Mutating a minibinder against Malassezia Altered inheritance of mitochondria protein 41

Target sequence: MALRVTLSVPRVRASTSLVFQQVRLNSNRAPSGPNPHDAPTLEAVKQQWKKARFAKDADTATVLGGILTDLQYAQKTKAQANQKPPSVIKMIQKGIKKRTDAARAFRNAKPEPRPDLAEKEERQIELLRSFLPKEE

Starting binder, 86 residues: SEKERRKREGIERFKRLIEESYNDMERFLREKGISEELIREILEEFKKELEELLNIYKKSDDEFSDDELRDHLKDEFNMTYNKYVQ

Computed backbone of the complex, before any changes:
Amino acid sequence: MALRVTLSVPRVRASTSLVFQQVRLNSNRAPSGPNPHDAPTLEAVKQQWKKARFAKDADTATVLGGILTDLQYAQKTKAQANQKPPSVIKMIQKGIKKRTDAARAFRNAKPEPRPDLAEKEERQIELLRSFLPKEE
Amino acid sequence: SEKERRKREGIERFKRLIEESYNDMERFLREKGISEELIREILEEFKKELEELLNIYKKSDDEFSDDELRDHLKDEFNMTYNKYVQ
């Protein structure tokens, strides 16, 4: 005898009606955007992103557009938490690390290695490194 | 030459599309009830980005359809708009 009793607890959606329909200013409205020490790097990324779009270089445009999009999301998150603005240089470094880890995973992939995908990641690492300051 | 004429015509079309995008940004910001002071700051930033985009297009050897140009403007629009709204 297989009797199943499915208990469905009715969920009353608590509509806390905050009559708050005013236009909300984006909390990312802080006068300073990203970290000011990063301003030349941010401008270089933006400019190359625009150039890549007009050169129809989809790979470059996707990589740099992703950095800029991730930066915007980090700015909104940190502003809401009253944290200091994110660094585009740190976002680029995180992008490099992610791609380094991905390239390693592709080279070690099972059932067979994917060096073609690893090389794509490594080319994107070189692109991203080009925006970082040189060693002192 | 015919290629040079098409490019000049493309530049003039892009300038008109740019003006439309700028006016759309102003309208959308006003509809959100954003203060005039902040709207001015956002539009100044957007204008700078649009001028850079136009200069890059002018130096490009490629031809672009109106739809392609609108897509580029949409990317620029969203990059600025999402920074302050959303």

The site is largely helical and rich in positive charge, with target Lys46, Lys50, Arg53 and Lys56 alongside aromatic Trp49 and Phe54. It extends to target Leu68 and Gln72, and the binder meets it mainly through its second and third helices. All structures and outcomes here are computed predictions, and none has been checked by experiment. Each candidate is made from, and compared with, the baseline, meaning the best design so far.

1. True or false: I34W/L38V/E76R would cost the binder some of its binding. True, a large loss is predicted, and the candidate cannot be placed reliably on the target. In the baseline, loop residue Ile34 makes no lasting contact, Leu38 on helix 2 only grazes the target, and Glu76 on helix 3 forms salt bridges with target Lys50 and Arg53. Reversing that charge is the likeliest cause, though no mutation is tested alone.

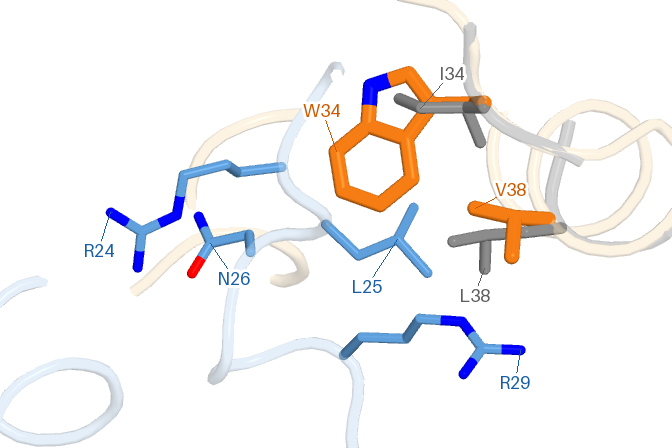
I34W and L38V overlaid on the baseline pose near target Leu25 and Arg29, with old side chains gray, new ones orange and target residues blue. The close-ups each come from a single predicted structure, whose polar contacts are dashed; only those that persist from model to model count as bonds in the text.

2. Would E76Y/N82A/Q86Y hurt how the binder sticks to the target? Yes, it is predicted to hurt badly, and again no dependable pose emerges. Tyrosine cannot reproduce the salt bridges of binder Glu76. The other mutations replace Asn82 on helix 3, which has a backbone hydrogen bond with target Lys76, and terminal Gln86, which brushes that lysine. Two heavy losses now share the removal of Glu76, which suggests its importance without proving it.

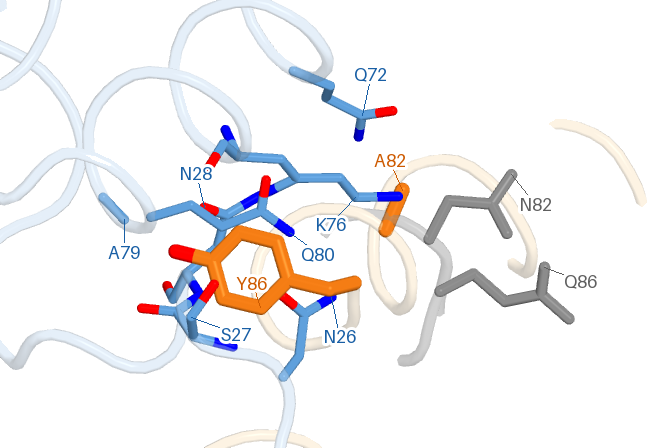
Q86Y and N82A overlaid on the baseline pose near target Gln72, Lys76 and Ala79.

3. Could you say whether E31D/E52K/Y84F is a favourable change? It is predicted to be very unfavourable, with no trustworthy placement on the target. Binder Glu31 on helix 1 has no stable contact, Tyr84 on helix 3 rests against target Arg29, and Glu52 on helix 2 pairs with target Lys50. A lysine there could turn attraction into repulsion, although the other mutations may contribute.

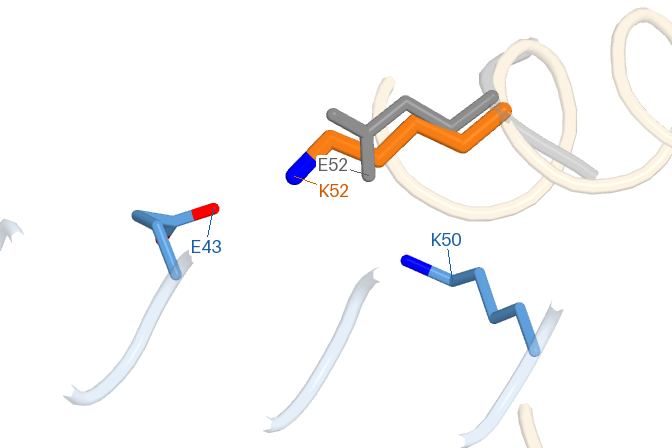
E52K overlaid on the baseline pose beside target Glu43 and Lys50.

4. What is the predicted binding consequence of H72M? Improvement. His72 on binder helix 3 lies against target Arg53 and Phe54, and methionine keeps both contacts. A backbone hydrogen bond to Arg53 disappears, as does the packing of binder Glu52 against target Lys50. The flexible, nonpolar methionine may simply fit the aromatic ring and the arginine's carbon chain better. H72M joins the baseline.

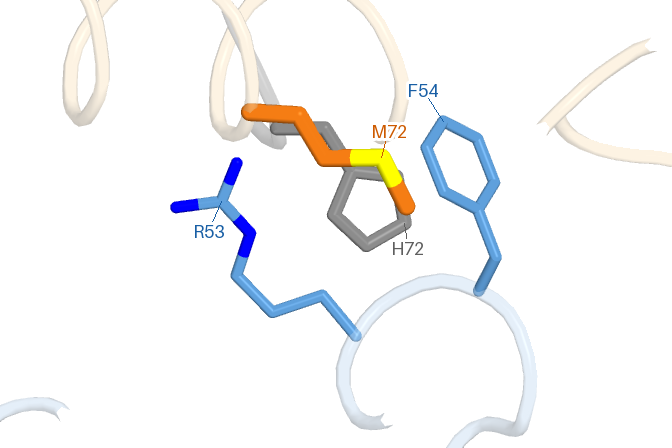
H72M beside target Arg53 and Phe54.

5. Weaker or stronger: the binder with D75W? Weaker, by prediction. Asp75 on binder helix 3 touches target Trp49 and forms a salt bridge with Arg53. Tryptophan contacts both but has no charge. The binder shifts, bringing its Met79 against target Gln72 and breaking the bridge between its Glu49 and target Lys46. The added packing apparently fails to repay the lost charge pairs.

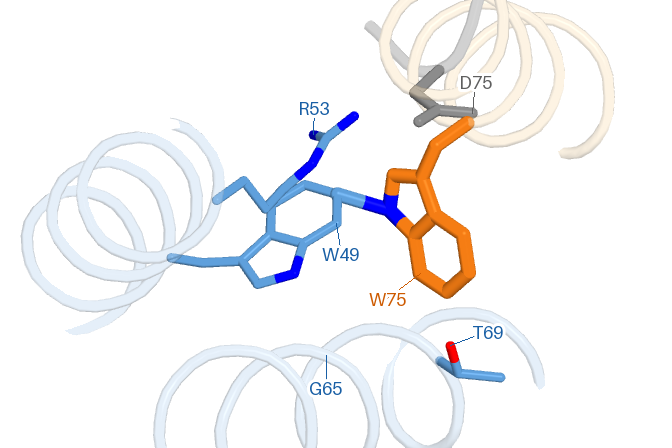
D75W with target Trp49, Arg53, Gly65 and Thr69.

6. What would you expect if K83I were applied to the binder? Expect roughly unchanged binding. Lys83 on helix 3 sits near the like charge of target Lys46. Isoleucine removes that charge but only skims target Gln72 and Gln75. As the pose adjusts, binder Glu45 pairs with target Lys46 and binder Met79 meets Gln72, yet no clear benefit follows and the baseline stands.

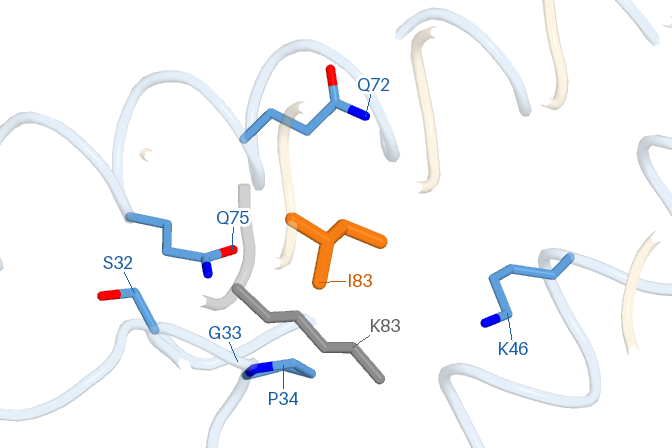
K83I with target Pro34, Lys46, Gln72 and Gln75.

7. True or false: D75Y would cost the binder some of its binding. True, a loss is predicted. Tyrosine stays against target Trp49 but gives up the salt bridge to Arg53, while the shifted binder gains a hydrogen bond from its Glu52 to target Gln47. Both aromatic replacements for Asp75 fare worse, which could reflect lost charge, excess bulk or both.

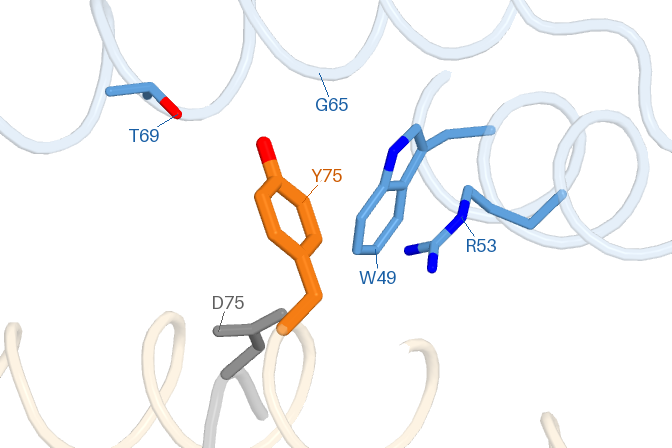
D75Y with target Trp49, Arg53, Gly65 and Thr69.

8. Would L29T/E68W/M79I hurt the binder's hold on the target? Yes, it is predicted to hurt greatly. Position 29 on helix 1 has no lasting contact either way. On helix 3, E68W trades a salt bridge with target Lys56 for packing against Arg53 and Phe54. M79I keeps target Trp49 but leans on Gln72 instead of Leu68, and the pose moves. The lost charge pair or isoleucine's shorter reach could be responsible, but their effects cannot be separated.

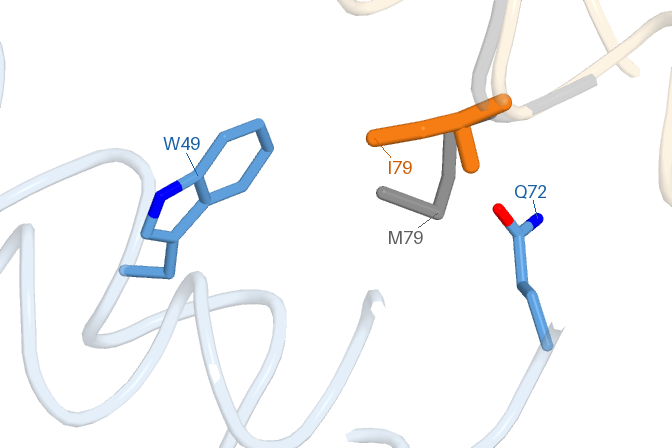
M79I near target Trp49 and Gln72, with the previous binder overlaid on the new pose.

9. Could you say whether D62N/D71K/K83S is a favourable change? Yes, it is predicted to be favourable. In a binder loop, Asp62 hardly reaches the target, whereas Asn62 hydrogen-bonds to the backbone of target Phe54; an amide can donate such a bond, unlike a carboxylate. On helix 3, Ser83 removes the positive charge near target Lys46 and bonds to Gln72, while position 71 makes no steady contact.

The repositioned binder also gains a hydrogen bond from Ser60 to the target's Phe54 backbone, a salt bridge from Glu45 to target Lys46, and renewed packing of Glu52 against target Lys50. Credit belongs to the set, and all three mutations enter the baseline.

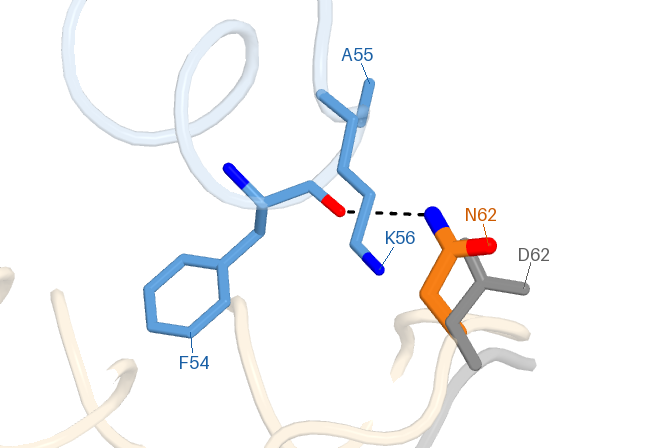
D62N near target Phe54, Ala55 and Lys56, with the previous binder overlaid on the new pose.

10. What is the predicted binding consequence of E45D? Negligible. The shorter aspartate on binder helix 2 loses the salt bridge to target Lys46. Binder Glu49 loses its bridge to the same lysine, and Gln86 leaves target Lys76. The contacts do not explain why this costs so little. The baseline keeps Glu45.

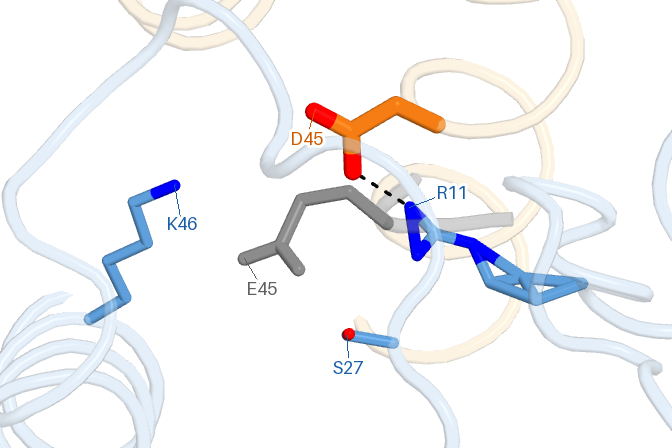
E45D with target Arg11, Ser27 and Lys46.

11. Weaker or stronger: the binder with R30A? Neither, as modelled. Position 30 on helix 1 makes no sustained target contact as arginine or alanine, which probably explains the tolerance despite a shift in pose. The mutation is not kept.

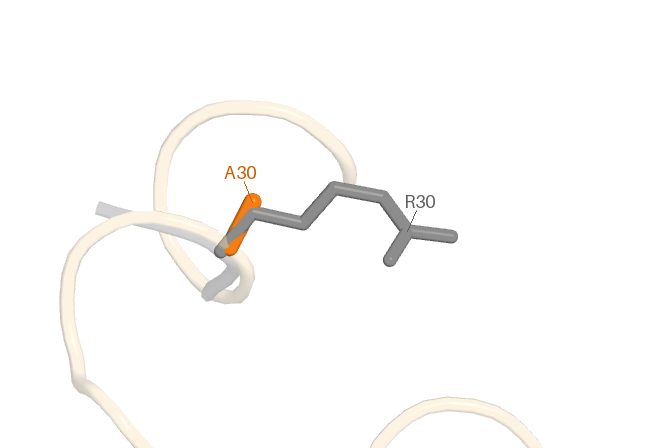
R30A, with the previous binder overlaid on the new pose and no target residue near enough to draw.

12. What would you expect from Y57F? Expect much the same binding. Either ring on binder helix 2 rests against target Phe54, so the tyrosine hydroxyl appears dispensable. The baseline is unchanged.

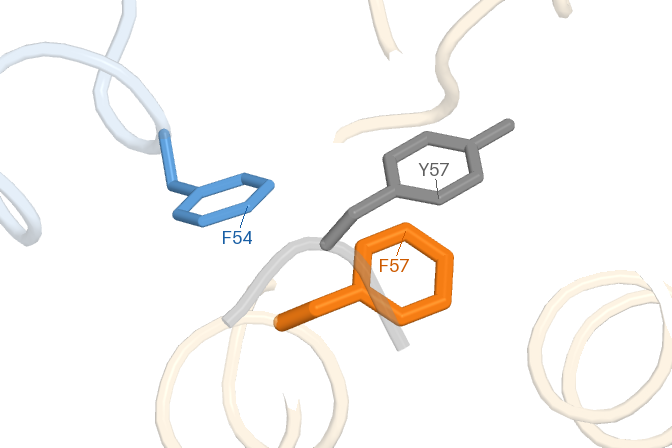
Y57F beside target Phe54.

13. True or false: S35D/E44R/Y57F would cost the binder some of its binding. False, predicted binding stays about level. Binder Phe57 again meets target Phe54. Loop position 35 and helix 2 position 44 have no persistent target partners before or after, so their new charges presumably matter little. None is carried forward.

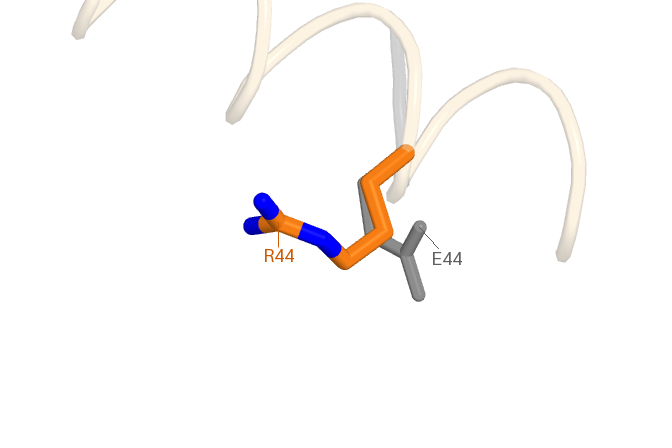
E44R, with the previous binder overlaid on the new pose and no target residue near enough to draw.

14. Would I56T hurt how the binder sticks? No, little effect is predicted. Threonine on helix 2 preserves isoleucine's contacts with target Lys50, Lys51 and Phe54, perhaps because both branch next to the backbone. In the altered pose, binder Glu52 also hydrogen-bonds to target Gln47. The baseline retains Ile56.

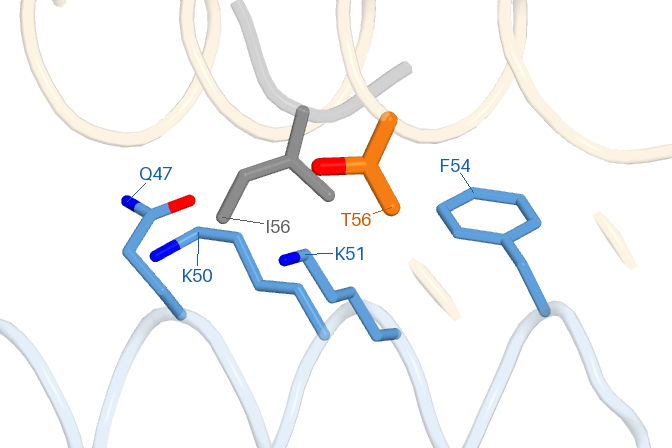
I56T with target Gln47, Lys50, Lys51 and Phe54.

15. Could you say whether S83L is a favourable change? Yes, the prediction is favourable. On helix 3, serine's hydrogen bond to target Gln72 gives way to leucine packing against Leu71 and Gln72. Binder Glu49 settles against target Lys46, while binder Met79 loses its backbone bond to Gln72 and Gln86 leaves target Lys76. Nonpolar contact plausibly outweighs these losses. Shape may matter too, since isoleucine made only glancing contact here, albeit on an earlier baseline. S83L is kept.

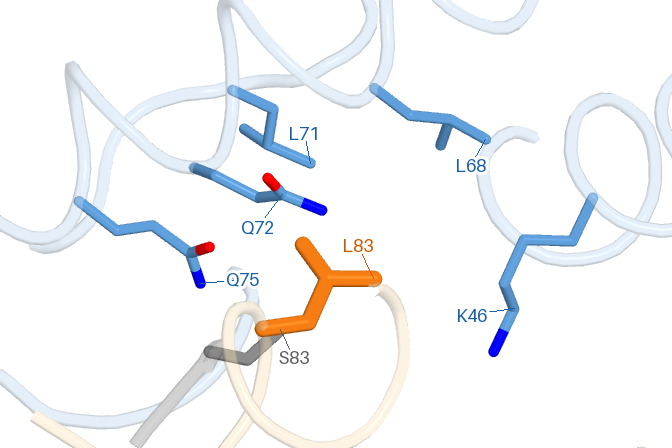
S83L with target Lys46, Leu68, Leu71, Gln72 and Gln75.

16. What is the predicted binding consequence of L53V? Negligible. Although the pose moves, valine on binder helix 2 touches target Lys50 and Phe54 as leucine does, so a smaller nonpolar side chain seems sufficient. Leu53 stays.

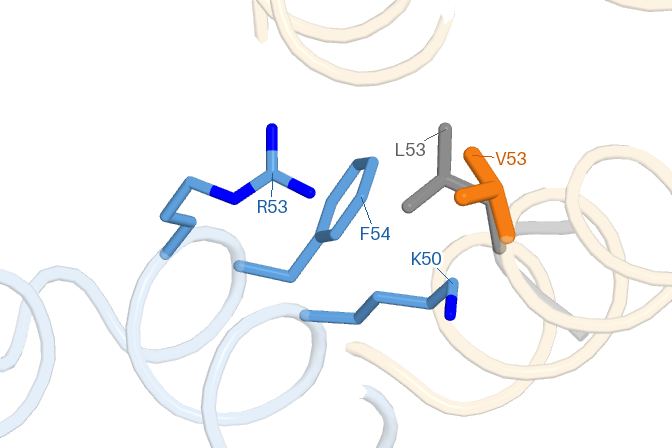
L53V with target Lys50, Arg53 and Phe54.

The best design overall is candidate 15, carrying D62N/D71K/H72M/K83L relative to the start. It is predicted to be far better than the starting binder, and its interface is modelled with confidence.

Final sequence: SEKERRKREGIERFKRLIEESYNDMERFLREKGISEELIREILEEFKKELEELLNIYKKSDNEFSDDELRKMLKDEFNMTYNLYVQ

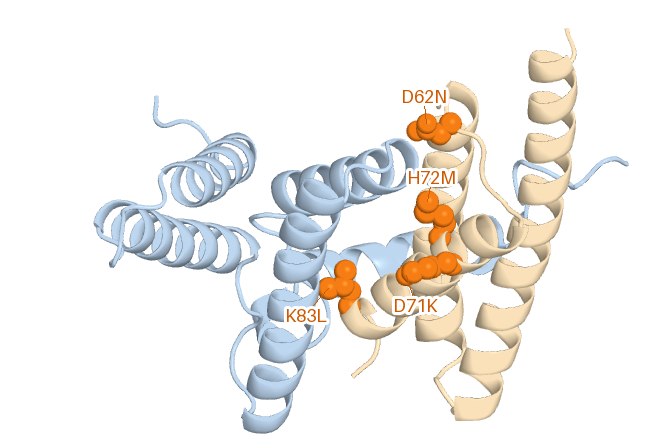
The final complex, with the target pale blue, the binder pale orange and side chains that differ from the start as orange spheres.

The predictions favour a binder that surrounds target Phe54 with nonpolar and aromatic side chains, here Phe14, Leu53, Ile56, Tyr57, Phe64 and Met72, while Ser60 and Asn62 hydrogen-bond to its backbone. Valine at 53, threonine at 56 and phenylalanine at 57 are each tolerated. Further along helix 3, binder Met79 covers target Trp49 and Leu68, and Leu83 reaches target Leu71. Methionine at 72 and leucine at 83 have the clearest support, since each helps as a single mutation.

Around this packing, the predictions favour acidic binder residues facing the target's positive charges: Glu49 and Glu52 toward Lys50, and Glu76 toward Lys50 and Arg53. Bridges to target Lys46 appear more expendable. Binder Asp75 is preferred to large aromatics, although its own salt bridge is absent from the final model. The changes to avoid are bulky rings at 75 and, on the less certain evidence of combined mutations, removing or reversing the negative charge at binder positions 52, 68 and 76.